Mutating a nanobody against a cyanobacterial single-stranded DNA-binding protein

The nanobody covered a patch made of two helical stretches and the neighbouring strands and loops, where charged and polar side chains lay beside a few hydrophobic ones. The target was a single-stranded DNA-binding protein from the Cyanobacteriota/Melainabacteria group. All structures and effects described here came from computation, not from experiment.

Target sequence: MSSNNQIVLIGRIGNEVNETLRYVNGTAVSEVSLAVNRPGRNRDGERITDWVRCEFWDRQAEVLSQYAQKGGLISVAGALRIDSWEKDGQRRQKVFVRAHHFEFLGARQRHEEAAPAEAAA

Starting nanobody sequence: QVQLQESGGGSVQPGGSLTLSCAASGYDFNSPLLGWFRQAPGKENEGVAAIAKGGIFKTYADSVKGRFTISRDNAKDTVYLRMNSLKPEDTAIYYCASPKKVNDFSPDAAYWGQGTQVTVSS

Predicted complex (target, then binder):
């Protein structure tokens, strides 16, 4: 990359990642809805959460689909992407992080289940 | 032109083991799942297991979890089903096929083999 488009996030997985697994021209794609908390709380004492759509491809998509657990803590690094297209005369947009790296954090919180630590694709 | 060739079927006693093989050629780039389906006499087709192209994502029917293991050797374009602790209810014709959805064993695949008989006598 020759531009300064870098996103690094730590957050919790908010969805069933395996249900998002699909194939585009034979390449695996999956999505994580990542819950990223803002510092502090709102006036009702609740945390403020930004939900960031993260897209993973190929090997990483399969790894996340197999091993990701809702509520699990992960780090994600990638680039911000905005895809636009037209469908039925309507402009559509998707804003997401195109991830190139992730790591499972807090791996022993529920079970001693072995999941591979995942580096870059 | 996908071709799927099953092998490894046979007769075993309850508690026995078999390994089925599915050799694939011309595998559809846009349907990167391969799986096993089975049909017992007088019953509808049932999905057994499926494995994704990368060999990491796998899914199993509840009835075979812990007993059956799906694997894949991409150098040989072959998918295997290792069947342990076989029961009489596993008796069926086993088909290799390309399921349409990752988490759904629907037999709406465009390609499937001729099948291989597995018989567990009791």
């Amino acid at each position: 990359m020759s531009s300064n488009n870098q996103i690094v996030l730590i957050g919790r997985i908010g969805n069933e990642v395996n249900e998002t697994l699909r194939y585009v021209n034979g390449t695996a794609v999956s999505e994580v809805s990542l819950a990223v908390n803002r510092p502090g709380r709102n006036r009702d004492g609740e945390r403020i959460t930004d939900w960031v759509r993260c897209e993973f491809w190929d090997r990483q998509a399969e790894v996340l689909s197999q091993y990701a657990q809702k509520g699990g803590l992960i780090s994600v690094a990638g680039a911000l992407r905005i895809d636009s297209w037209e469908k039925d005369g309507q402009r559509r947009q998707k804003v997401f992080v195109r991830a190139h790296h992730f790591e499972f954090l807090g791996a022993r919180q529920r079970h001693e289940e072995a999941a591979p630590a995942e580096a870059a694709a | 032109q996908v071709q799927l060739q099953e092998s490894g079927g046979g007769s075993v006693q309850p508690g026995g083991s078999l390994t089925l093989s599915c050799a694939a050629s011309g595998y559809d780039f846009n349907s990167p799942l391969l799986g096993w389906f089975r049909q017992a006499p007088g019953k509808e087709n049932e999905g057994v297991a499926a494995i994704a192209k990368g060999g990491i994502f796998k899914t199993y029917a509840d009835s075979v979890k812990g007993r059956f293991t799906i694997s894949r050797d991409n150098a040989k374009d072959t998918v295997y089903l290792r069947m342990n602790s076989l029961k009489p209810e596993d008796t069926a014709i086993y088909y290799c096929a390309s399921p349409k959805k990752v988490n759904d064993f629907s037999p709406d695949a465009a390609y499937w083999g001729q099948g291989t008989q597995v018989t567990v006598s009791s």

Residues are numbered sequentially along each chain, not by an antibody scheme. At the start, the binder's CDR2 loop lay along the target helix bearing R59, E62, V63, S65 and Q66. The binder's P32, in CDR1, rested on target Y23, and its V102, in CDR3, met target L21 and Y23. Every mutation was made in the binder, on top of the running best, which was initially this design.

A52W+N103M was likely, relative to the running best, detrimental to binding the target. A52 in CDR2 had only grazed target Y23 and E62, and N103 in CDR3 had grazed N18 and E19. The mutant could not be placed reliably on the target. Tryptophan may have been too large for the space at 52, but the two mutations were not separated.

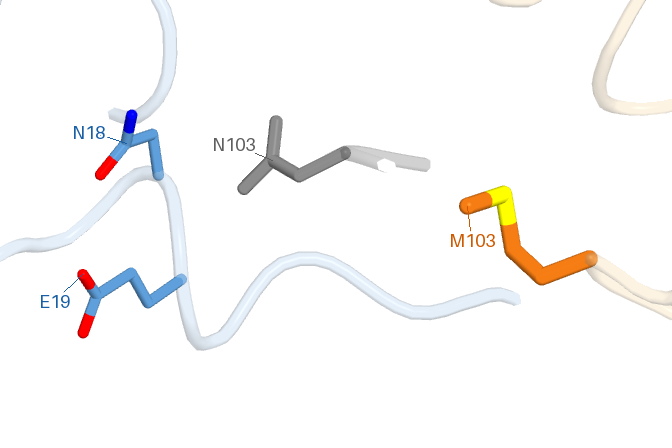
N103M, laid onto the earlier design's pose, is shown near target N18 and E19, with the old side chain gray, the new one orange and target residues blue. These views use one predicted model apiece and draw its polar contacts as dashes; the discussion ignores those that don't recur across predictions.

The F29V+G55P mutant was predicted to bind less tightly than the running best. F29 in CDR1 had made no lasting contact, and G55 in CDR2 had brushed target E62. No dependable binding geometry emerged. Proline restricts the backbone and lacks an amide hydrogen, so it might have distorted CDR2.

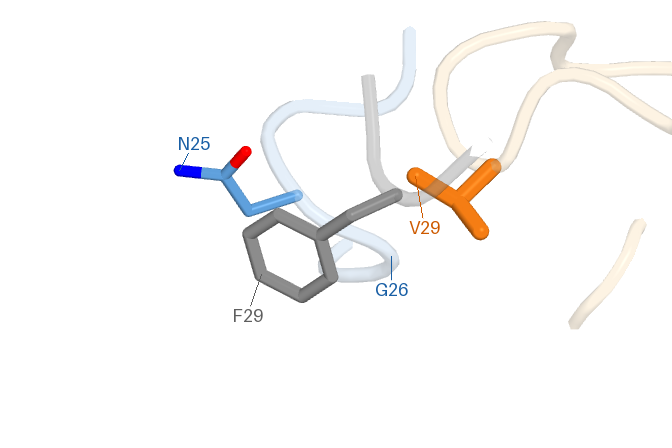
F29V is shown with target N25 and G26.

With F29W+N30V+G55L+F57Y, predicted engagement of the target waned. F57 had lain against target N18, L21, E62, S65 and Q66, while the other three residues had contributed little directly. The mutant's position was again uncertain. Like the previous mutant, it altered both F29 and G55, hinting that one of them helped shape its loop.

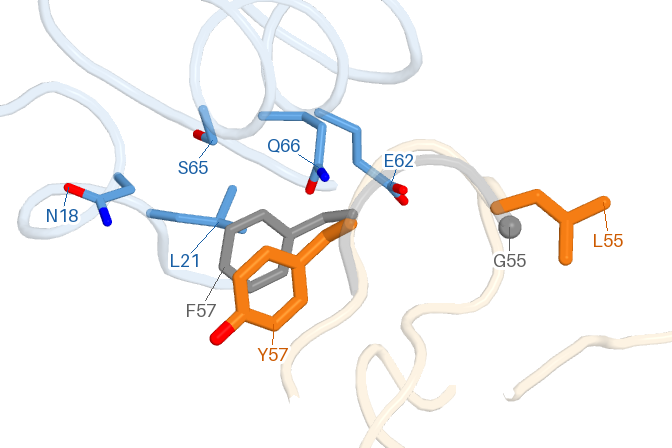
F57Y and G55L, laid onto the earlier design's pose, are shown with target N18, L21, E62, S65 and Q66.

With A52G+F57Y+V102I in place, the binder plausibly bound the target about the same, by prediction. Y57 reproduced the contacts of phenylalanine, and I102 kept target L21 but let go of Y23. Binder L33 settled against Y23, and the K53 backbone gained a hydrogen bond to target E62. These shifts brought no evident net gain, and the starting design remained the running best.

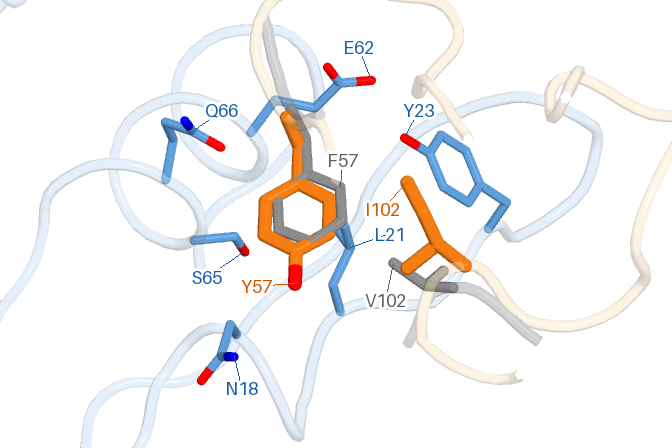
F57Y and V102I are shown with target N18, L21, Y23, E62, S65 and Q66.

For S31T+A52G+K58T, we expected binding to be weaker than the running best's. S31 had made no regular contact, whereas the backbone of K58 had hydrogen-bonded to target Q66. The model offered no trustworthy complex to inspect. A52G had just been tolerated in other company, so suspicion fell on the other two, perhaps on a β-branched threonine disturbing the backbone at 58.

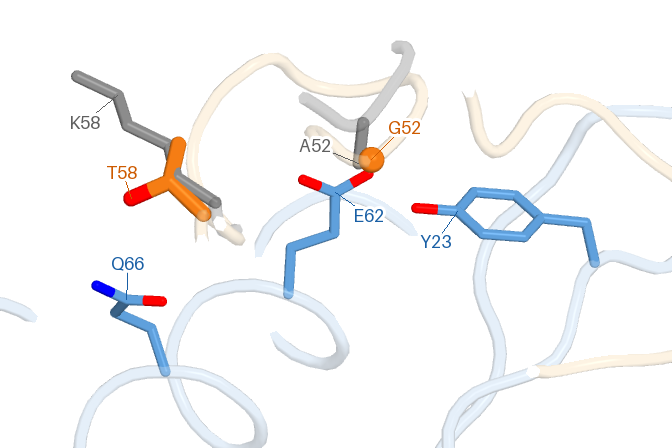
A52G and K58T are shown with target Y23, E62 and Q66.

S31T+G54F+F57Y was likely highly beneficial for binding, and this mutant became the running best. G54 had offered only a backbone hydrogen bond to target E62. F54 kept it and laid a ring against D58, R59 and E62, whose side chains have nonpolar stretches despite their charged tips. Binder K53 gained a salt bridge to D58 and a backbone bond to E62, and A52 moved against E62. Since T31 stayed off the target and Y57 kept the old contacts, F54 was the most plausible source of the gain, though it was not tested alone.

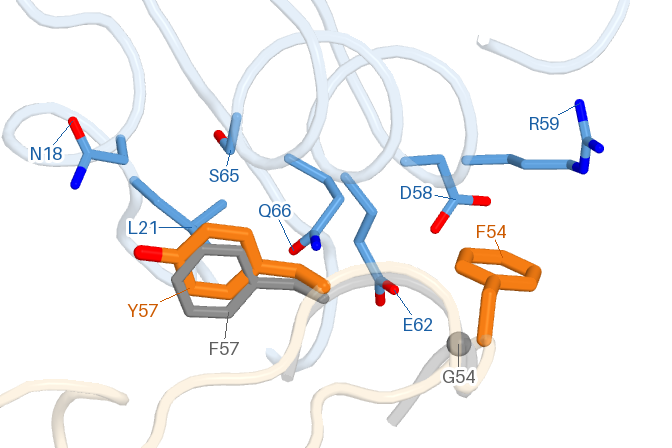
F57Y and G54F are shown with target N18, L21, D58, R59, E62, S65 and Q66.

The P32F+F54M mutant was modelled as binding less tightly than the running best. F32 touched target Y23 and G26, as proline had. M54 held R59 and E62 but lost D58, and the binder's K53 salt bridge to D58 also disappeared. New contacts from K53 to Y23 and Y57 to N18 apparently did not compensate. A flexible methionine may have covered this patch less well than a flat ring.

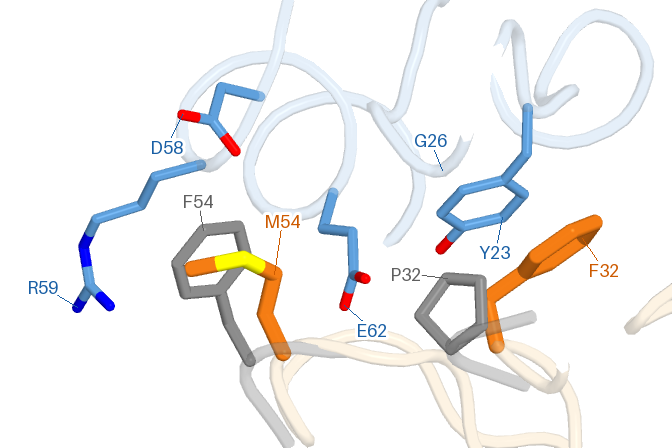
F54M and P32F are shown with target Y23, G26, D58, R59 and E62.

With A52G+K53R, computed engagement of the target intensified, and both mutations were carried forward. R53 gave up lysine's salt bridge to target D58 but kept the backbone bond to E62. It also rested against Y23, bonded to it through the backbone, and hydrogen-bonded to the backbone of G26. G52 only skimmed the target, while binder V102 gained contact with L21. Arginine's long, donor-rich side chain seemed suited to reaching this loop, perhaps helped by the room glycine left.

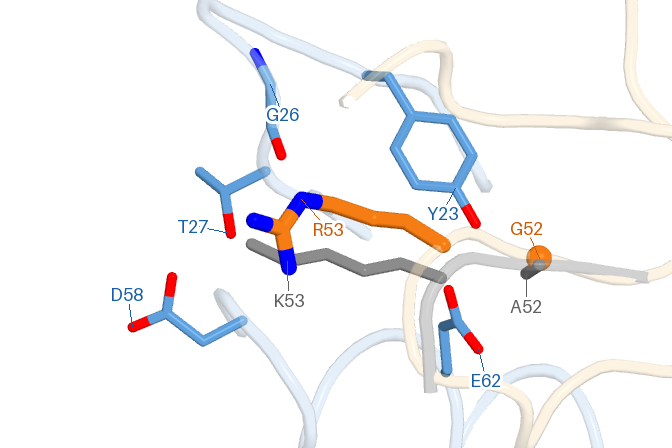
K53R and A52G are shown with target Y23, G26, T27, D58 and E62.

With N30R+L33F+F54M in place, the binder was predicted to bind worse, and the mutations were dropped. R30 found no partner, and F33 grazed target Y23 just as leucine had. M54 retained R59 and E62 but lost the ring's contacts with A28 and D58. Methionine had now lost D58 in two backgrounds, which strengthened the case for phenylalanine.

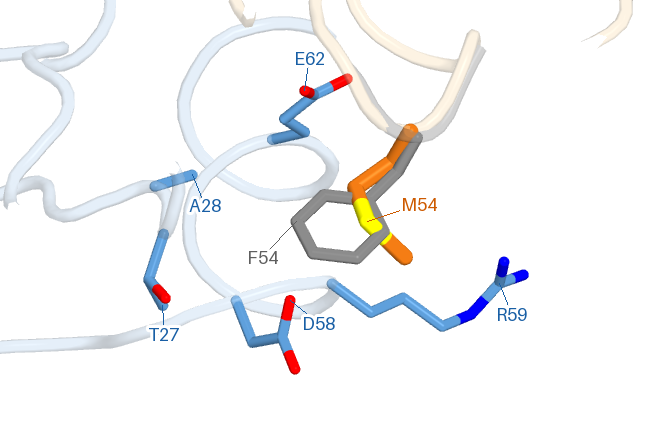
F54M is shown with target T27, A28, D58, R59 and E62.

For F54H+Y57F+N103P, we expected weaker binding than the running best's. H54 gained a hydrogen bond to target D58 but lost A28, and F57 no longer reached N18, which P103 merely brushed. Binder R53 came to rest on G26 and released Y23. The added polar bond evidently did not offset the losses, which could not be assigned to one mutation.

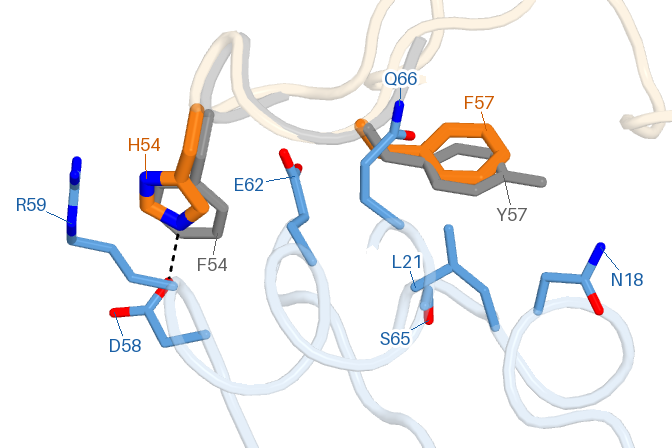
Y57F and F54H are shown with target N18, L21, D58, R59, E62, S65 and Q66.

F54L+I56V was likely, relative to the running best, severely detrimental to binding. L54 lost target A28, and V56, one carbon shorter than isoleucine, lost R59 while keeping E62 and V63. Both backbone bonds to E62 survived, and R53 gained contact with G26. Trimming two nearby hydrophobic side chains probably left the helix less well covered, although the drop was larger than the contacts alone suggested.

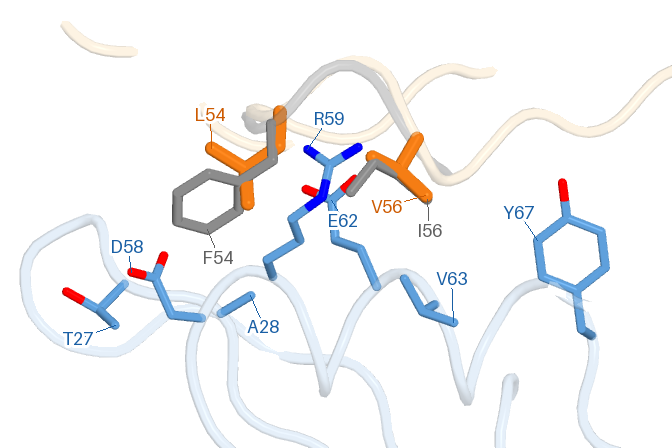
F54L and I56V are shown with target T27, A28, D58, R59, E62, V63 and Y67.

The D28T+L33P+K100R+V102I mutant was predicted to bind more tightly, and it replaced the running best. P33 sat against target Y23, which leucine had only grazed, while binder P32 withdrew from it. I102 reached both L21 and Y23, where valine had met only L21. T28 and R100 stayed clear of the target. Better nonpolar enclosure of Y23 was a reasonable explanation, but V102I had also appeared in a neutral mutant, so its value may have depended on its neighbours.

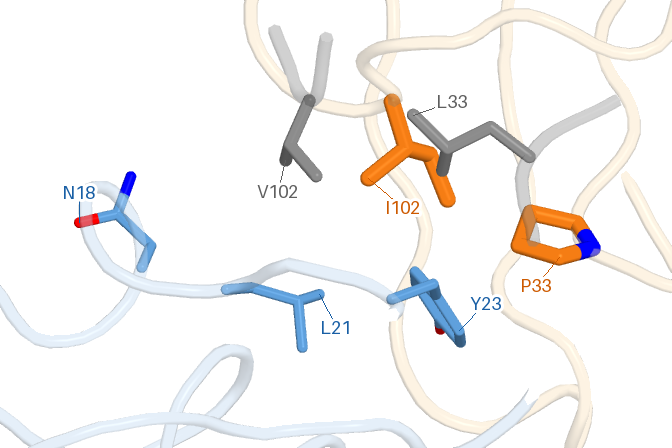
V102I and L33P are shown with target N18, L21 and Y23.

With P32Y+P107G, predicted engagement of the target persisted essentially unchanged. Neither position 32 in CDR1 nor 107 in CDR3 held a stable contact before or after, which probably explained the tolerance. The running best stayed as it was.

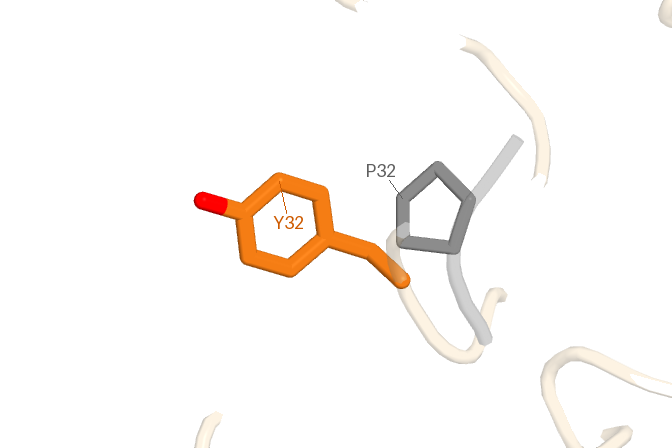
P32Y is shown, with no target residue close enough to be drawn.

With F54Y+Y57L in place, the modelled binder bound far worse. Y54 kept phenylalanine's contacts and added target A28, including a hydrogen bond to its backbone, and binder F29 met N25. However, L57 lost N18 and L21. The binder's K58 bond to Q66, I102 contact with L21 and N103 bond to the N18 backbone also vanished. This pattern suggested that the ring at 57 had supported that whole side of the interface, though Y54 may have shared the blame.

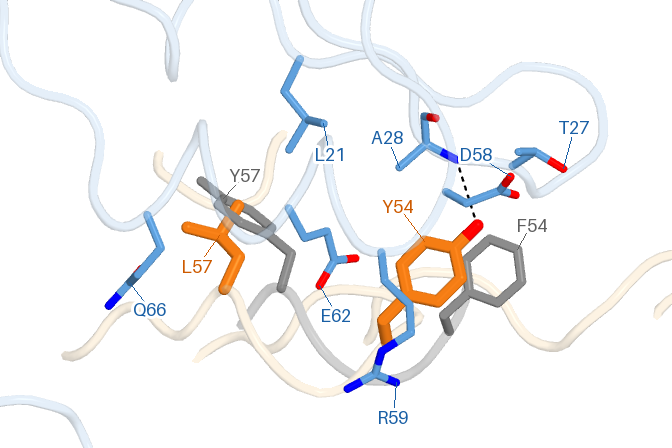
F54Y and Y57L are shown with target L21, T27, A28, D58, R59, E62 and Q66.

For G52R+R53L+F54Y+I102L, we expected binding to be far weaker than the running best's. The mutant had no reliable placement, so its contacts could not be read. Leucine at 53 could not supply arginine's side-chain hydrogen bond to target G26, and R52 may have crowded Y23 and E62, as suspected for tryptophan. The effects of Y54 on the helix and L102 near L21 remained unresolved.

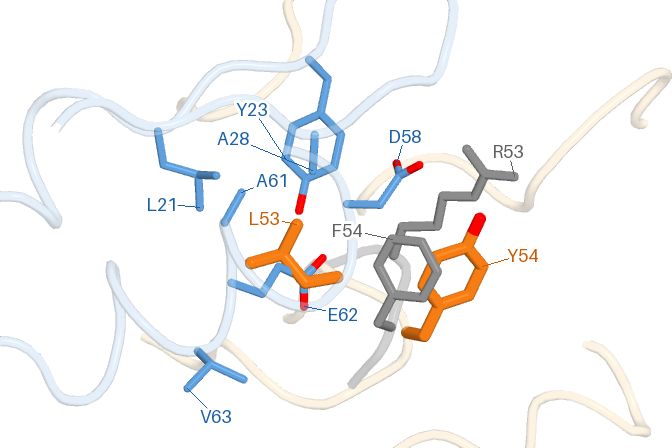
R53L and F54Y, laid onto the earlier design's pose, are shown with target L21, Y23, A28, D58, A61, E62 and V63.

The best design overall carried D28T+S31T+L33P+A52G+K53R+G54F+F57Y+K100R+V102I. It was predicted to bind far better than the start, with a confidently modelled interface.

Final sequence: QVQLQESGGGSVQPGGSLTLSCAASGYTFNTPPLGWFRQAPGKENEGVAAIGRFGIYKTYADSVKGRFTISRDNAKDTVYLRMNSLKPEDTAIYYCASPRKINDFSPDAAYWGQGTQVTVSS

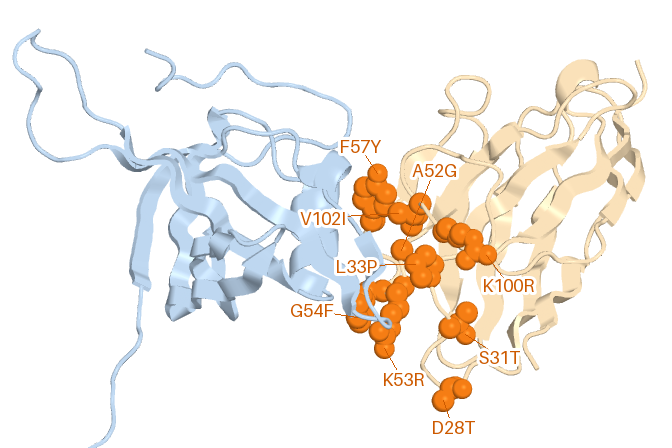
The final complex is shown with the target pale blue, the binder pale orange and side chains that differ from the start as orange spheres.

The predictions favored a CDR2 whose backbone hydrogen-bonded to target E62 from positions 53, 54, 56 and 57, and to Q66 from 58. On that frame they favored phenylalanine at 54 over D58, R59 and E62, isoleucine at 56 against R59 and V63, and an aromatic ring at 57, preferably tyrosine, spanning N18, L21 and the helix. Arginine at 53 reached target G26, proline at 33 and isoleucine at 102 gave nonpolar cover to Y23, with the latter also meeting L21, and N103 bonded to the N18 backbone. The combinations that fared poorly argued against bulk at 52, replacing G55 or F54, shortening I56, and removing the ring at 57. Because mutations always came in groups, these preferences remained inferences, but together they favored close side-chain coverage around a conserved set of backbone bonds.